# Substitutions in a minibinder against Legionella thiopurine S-methyltransferase

The target is thiopurine S-methyltransferase from Legionella pneumophila. The site lies toward its C-terminus, where a helix, the following loop and neighbouring strands present a mix of hydrophobic and polar groups.

Target sequence: MNKGQYFWNELWCEGRISFHKEEVNPDLIAYVSSLNTPAKGRILVPLCGKSVDMLWLVRQGYHVVGIELVEKAILQFVQEHQITVRENTIGQAKQYFTDNLNLWVTDIFALNSALIEPVDAIYDRAALVALPKKLRPAYVDICLKWLKPGGSILLKTLQYNQEKVQGPPYSVSSEEIALSYQQCAKIELLKSQKRIQEPNDHLFNLGISEVNDYVWCIRKG

The starting binder has 93 residues: GPYKLQLGDIKFFLTLKRENGKLKVYIFIEWWLDGKMEFEMMELTEEKFKELRELLEEIFEKLGFSKEDLEEVLEVIREIFEEFMEEIKEIEQ

In silico complex, binder last:
Amino acid sequence: MNKGQYFWNELWCEGRISFHKEEVNPDLIAYVSSLNTPAKGRILVPLCGKSVDMLWLVRQGYHVVGIELVEKAILQFVQEHQITVRENTIGQAKQYFTDNLNLWVTDIFALNSALIEPVDAIYDRAALVALPKKLRPAYVDICLKWLKPGGSILLKTLQYNQEKVQGPPYSVSSEEIALSYQQCAKIELLKSQKRIQEPNDHLFNLGISEVNDYVWCIRKG
Amino acid sequence: GPYKLQLGDIKFFLTLKRENGKLKVYIFIEWWLDGKMEFEMMELTEEKFKELRELLEEIFEKLGFSKEDLEEVLEVIREIFEEFMEEIKEIEQ
């Protein structure tokens, strides 16, 4: 378990989760159609935590595949939403699933890619930006290997001045996106929005007064 | 690595991309209008310089840059493109 994975695991175990959102992300609602996912298509949600976005995607008719390192997050998710799940264990990867929801408890970097069927799309929120820069190339490679040809990624990133501030969430520039996904057929910026940080915001207490929020659609080709 | 060029609020990134076993030149353009980022990606070939000029004319007009600024930027982009074409030739030999 690397240092970043240990940090997230500790927060979940201590019940000090400050990044969990209880509402469906408005950008998901606004832009899910940009993925052009087939009816009943499979959508991967990497580093999914307890994200209610997964339930919204299921309600839209998609089959959702989630990957999360911390089992406590998955157990809280299914308990809080009263989801009846079946269980399976394959190697060291534990699986909690229904007909339309498949949650893997494992390190995304250690999951055997032969165990996951290819997906039609990826919803990447709070995953890429949760990783230190040196891990992002391997993460992108893994995600693109699981994404079917012609599939797309709905990606949320942010950008701010990192001179004094260490993530997570990490600042990811358009240059890094262009280089990270350069093998893909199309990189499209769907939304750019400046957000002023308020005293309750994490980055405000670190001296950041504003951030730029981005929504990308990346088509593999 | 990628070549970078900047004029005011416009950034250009040029890089090589391998498609179907062939190396191609791509240009990525980031510009800021009314506090919002805009972004464009296109393949760059000798034939596509007209399309690039048309795109940049629109951007430069909106941002208040002169026709002389446009011509200077296009000349720099062409120089970088030609350097990439020489690199492609050397790699593919």

On the target, the helix contributes S174, E175, A178 and L179, the loop Q182 to C184, and the strands a hydrophobic patch of I187, L189, Y214 and W216. All structures and binding effects described here are computed predictions, with no laboratory measurement behind them. Each design is made from, and compared with, the best one so far, called the reference.

## F39S and M41W

With F39S and M41W, the starting design is expected to become a much weaker binder. Both positions sit on the binder's fourth strand, where F39 rests against target S174, I187, L189 and W216, and M41 against K186 and I187. The variant has no reliable placement on the target. Serine probably leaves the hydrophobic patch uncovered, and tryptophan may crowd its edge, but the two effects cannot be separated.

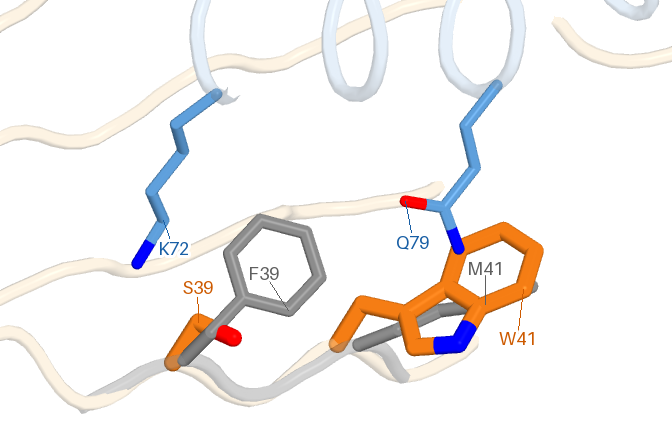
F39S and M41W, with the old binder overlaid on the new pose, showing old side chains in gray, new ones in orange and target K72 and Q79 in blue. Here and below, any dashes link polar atoms that lie close in one sampled model; the text counts only contacts that most of the models share.

## E30S and W32L

The third-strand pair E30S and W32L comes out behind in the prediction. In the reference, binder E30 hydrogen-bonds to target S174 and W32 leans on target N212. With both shortened, the docking becomes uncertain. Lost reach or lost aromatic bulk could be responsible.

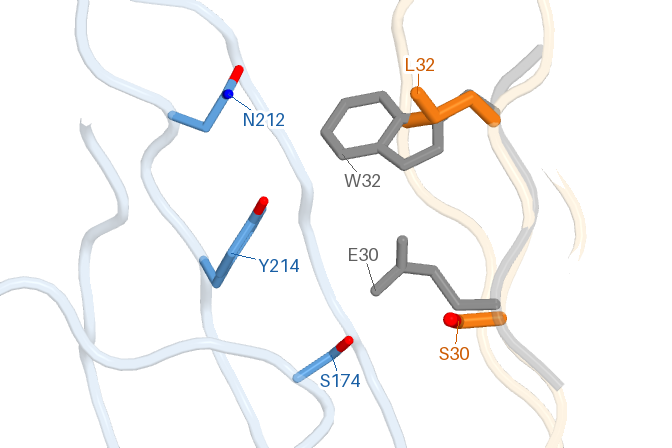
E30S and W32L with target S174, N212 and Y214.

## F13L and K17P

Together, F13L and K17P are predicted to strengthen binding greatly. On the binder's second strand, position 13 trades target E175 for L179, a more natural partner for a hydrophobic side chain. In the adjoining loop, P17 keeps contact with target Q182 but gives up the lysine's contact with Q183 and its hydrogen bond to the C184 backbone.

Binder T15 and F28 also settle against Q182, so proline may be holding the loop in a helpful shape. The credit belongs to the pair, and both carry forward in the new reference.

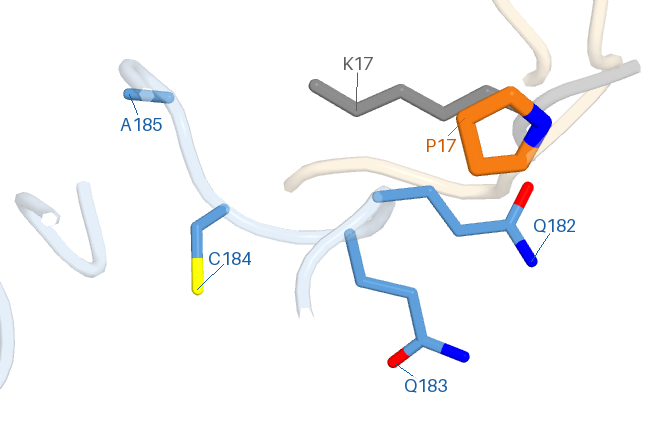
K17P with target Q182, Q183, C184 and A185.

## M37S

The modelled interaction gets much weaker with M37S. Binder M37, on the fourth strand, lies against target S174, L189, Y214 and W216, and its backbone hydrogen-bonds to S192. Serine could still make that backbone bond, yet no dependable complex emerges. This suggests that methionine's long, flexible, nonpolar side chain is needed to cover the aromatic patch.

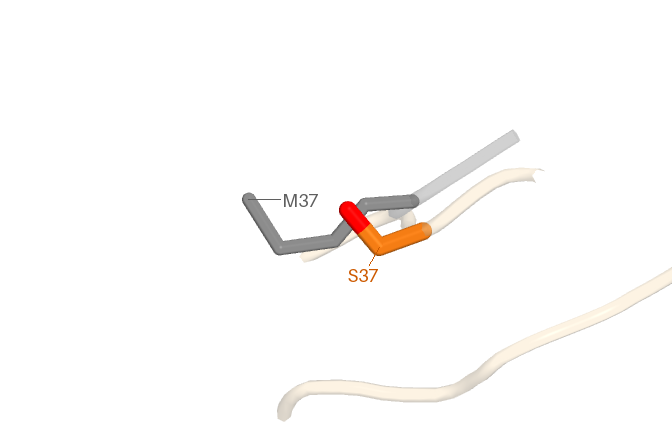
M37S, with the old binder overlaid on the new pose and no target residue near enough to draw.

## K36E

K36E leaves predicted binding about the same. Binder K36, on the fourth strand, only grazes target S192. Glutamate hydrogen-bonds to S192 and the backbones of Q193 and K194, and lies against S192 and Q193.

Elsewhere, binder P2 loses its packing against target L179, as does T15 against Q182. These losses, or the cost of stripping water from a carboxylate, may cancel the gain. The reference keeps K36.

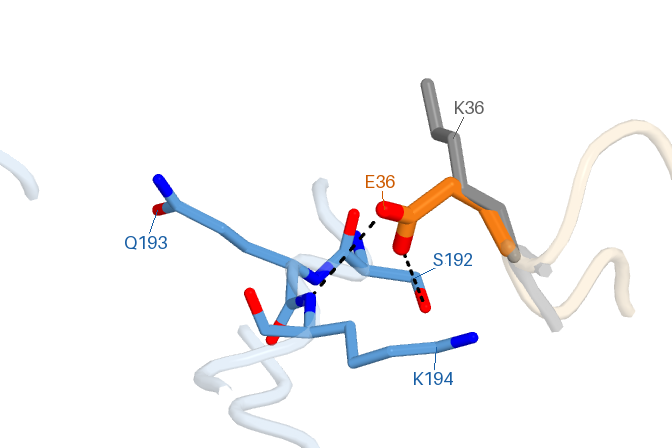
K36E with target S192, Q193 and K194.

## N20T and G35T

The predicted effect of the loop substitutions N20T and G35T is strongly negative. Binder N20 only brushes target G221, and G35 is just in reach of K194 and N212, so lost contacts hardly explain why the variant cannot be placed reliably. One possibility is that the turn at 35 needs backbone angles that suit glycine but strain threonine.

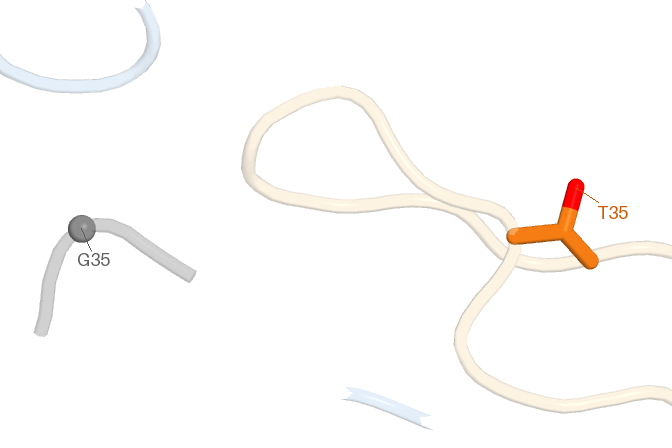
G35T, with the old binder superposed on the new pose and no target residue within drawing range.

## L13K and K36D

Combining L13K with K36D is predicted to weaken binding sharply. Binder L13 loses its defined contact with target L179 as the whole arrangement becomes uncertain, while K36 has little contact to lose. A charge facing L179 is the likelier problem, since position 36 tolerates glutamate. Aspartate is shorter and less suited to strands, however, so it may contribute.

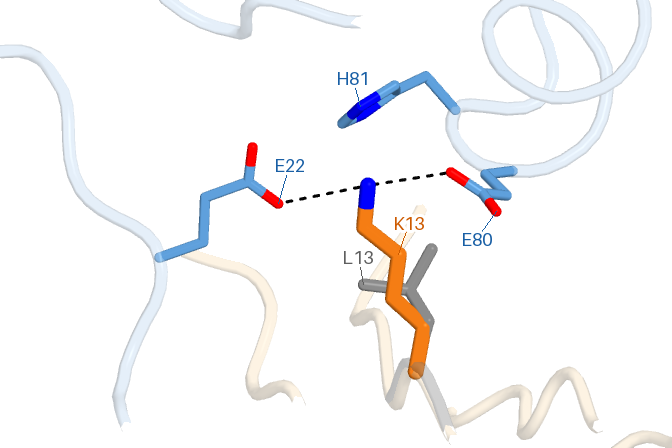
L13K with target E22, E80 and H81, the old binder overlaid on the new pose.

## T15V and P17A

The design carrying T15V and P17A comes out far behind in the prediction. In the reference, both binder residues touch target Q182, and second-strand T15 also hydrogen-bonds to it. Valine keeps threonine's shape without the hydroxyl, and alanine frees the loop backbone. Either could account for the lack of a well-defined complex.

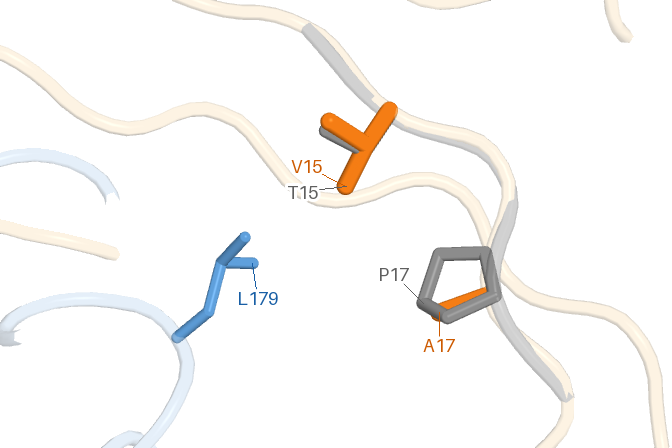
T15V and P17A with target L179, the old binder superposed on the new pose.

## W32L

W32L alone is expected to give a much weaker binder. Binder W32 contacts only target N212, yet with leucine there is no trustworthy docking. The substitution is therefore harmful in this reference without E30S. That contact seems too modest an explanation, and an aromatic ring may instead help support the binder's own sheet.

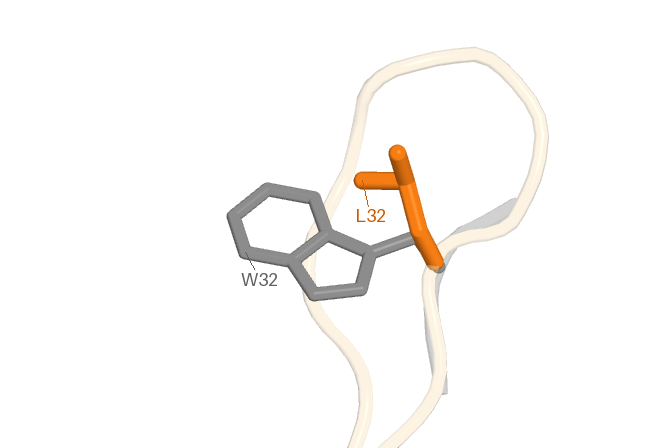
W32L, with the old binder overlaid on the new pose and no target residue close enough to show.

## K36S and M41I

With K36S and M41I on the fourth strand, the modelled interaction gets far weaker. Binder K36 is marginal to the interface, whereas M41 lies along target K186 and I187, and the variant's contacts are too uncertain to read. Branched isoleucine may not follow that surface as methionine does. M41W fits this idea too, although neither replacement is tested alone.

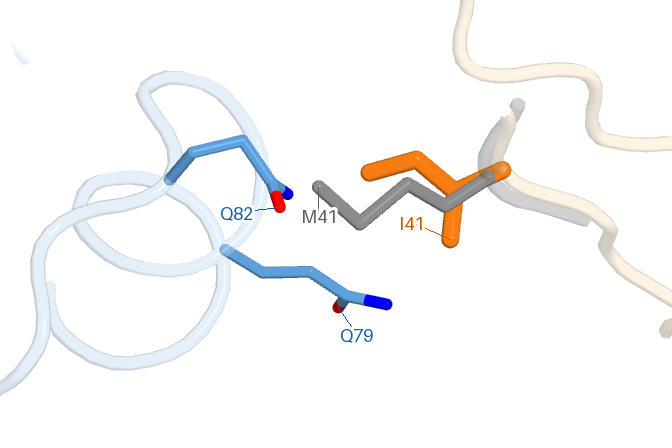
M41I with target Q79 and Q82, the old binder overlaid on the new pose.

## P17A

On its own, P17A has a large negative predicted effect. Binder P17 sits against target Q182, and alanine leaves the binder without a convincing position, so it could explain the earlier result without T15V. Proline offers rigidity and the original lysine reaches along the target loop, while alanine plausibly does neither.

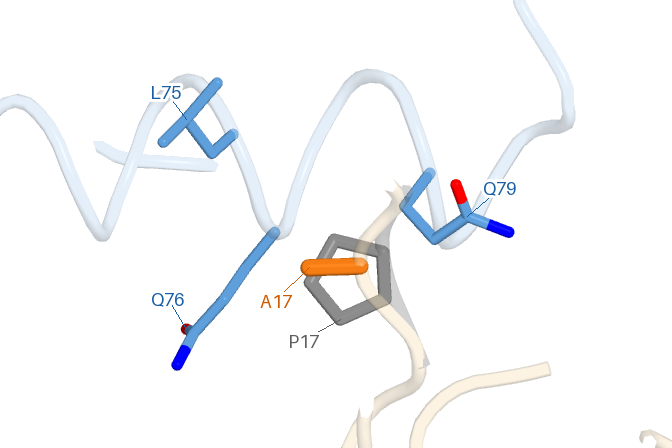
P17A with target L75, Q76 and Q79, the old binder superposed on the new pose.

## E38K

E38K comes out ahead in the prediction. This fourth-strand binder residue only skims target L189 before and after, so direct contacts do not explain the gain. Strand side chains alternate sides, so it probably points away from the face bearing M37 and F39, where reversing its charge could improve the binder's electrostatics. K38 joins the reference.

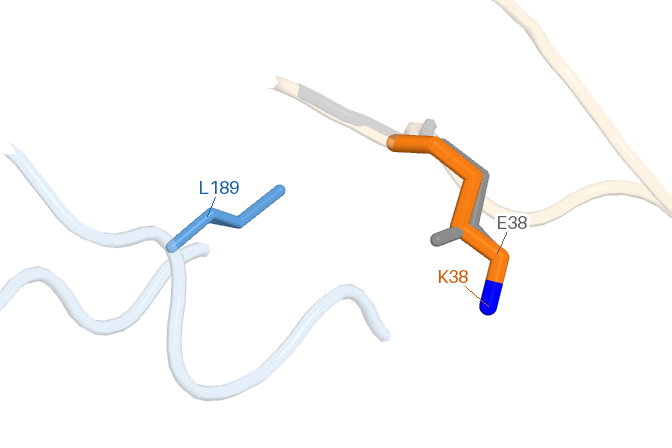
E38K with target L189.

## T15P and V76E

T15P with V76E is predicted to weaken binding. Binder P15 touches target L179 and Q182 but lacks threonine's hydrogen bond. Nearby, binder L13 gains target E175 and R18 gains Q182 and Q183, while P2 loses L179 and P17 loses Q182.

Position 76, in the binder's second helix, makes no lasting target contact in either form. Proline may distort the strand, or glutamate may disturb the fold, and neither is kept.

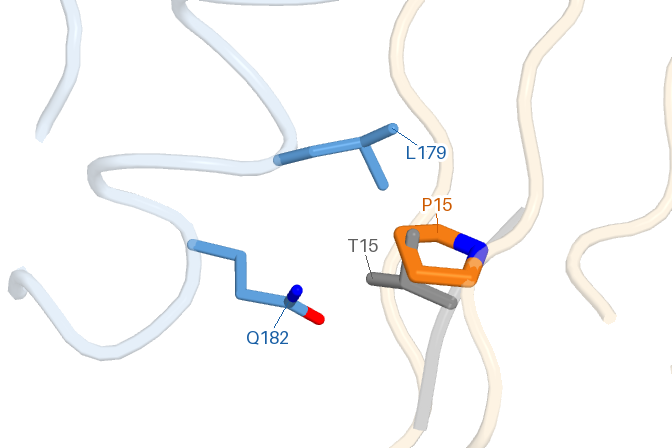
T15P with target L179 and Q182.

## Y26K and W32Y

The modelled interaction gets stronger with Y26K and W32Y, both on the third strand. Binder Y26 scarcely reaches target Q182 and C184, whereas K26 hydrogen-bonds to both backbones, as suits an amine facing carbonyl oxygens. Binder K4 also gains packing against target E175.

Y32 makes no persistent target contact, which supports the idea that an aromatic ring here matters more than touching N212. K26 is the likelier source of the gain, but it is not isolated, and both substitutions are kept.

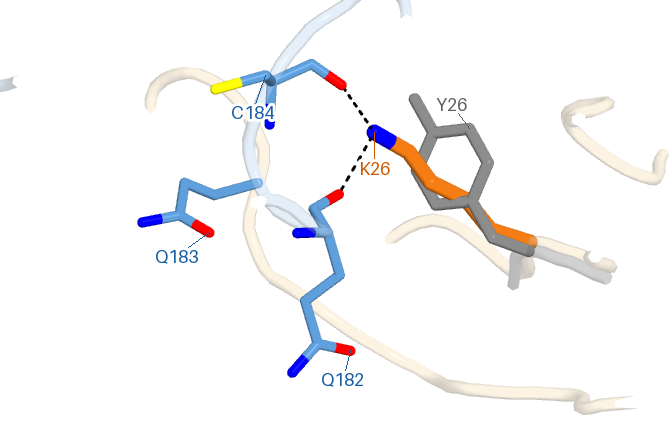
Y26K with target Q182, Q183 and C184.

## The resulting design and what the target wants

The best design carries F13L, K17P, Y26K, W32Y and E38K. It is expected to be a much stronger binder than the start, and its interface is predicted with confidence.

Its sequence is: GPYKLQLGDIKFLLTLPRENGKLKVKIFIEWYLDGKMKFEMMELTEEKFKELRELLEEIFEKLGFSKEDLEEVLEVIREIFEEFMEEIKEIEQ

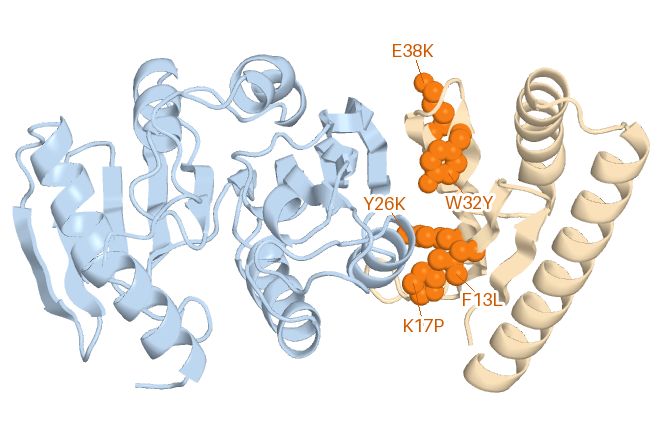
The whole final complex, with the target pale blue, the binder pale orange and side chains that differ from the start as orange spheres.

The predictions favor large nonpolar side chains over the target's strands, supplied by binder M37, F39 and M41, with the clearest evidence for M37. Along the target helix, they favor hydrophobic L13 against L179. The best design also places F28 against A178, a K4 salt bridge to E175 and an E30 hydrogen bond to S174, none tested individually.

At the target loop around Q182, the favored combination is binder P17 with hydrogen-bonding T15 and K26, while E19 rests against target Q183 and A185. Lysine at binder position 38 and an aromatic residue at 32 appear useful despite little direct contact.

The predictions argue against serine at binder position 37, alanine at 17 and leucine at 32. Paired substitutions also suggest caution about shrinking F39, putting a charge at 13 or replacing G35 or M41. Extra hydrogen bonds at the rim, as with K36E, need not improve predicted binding.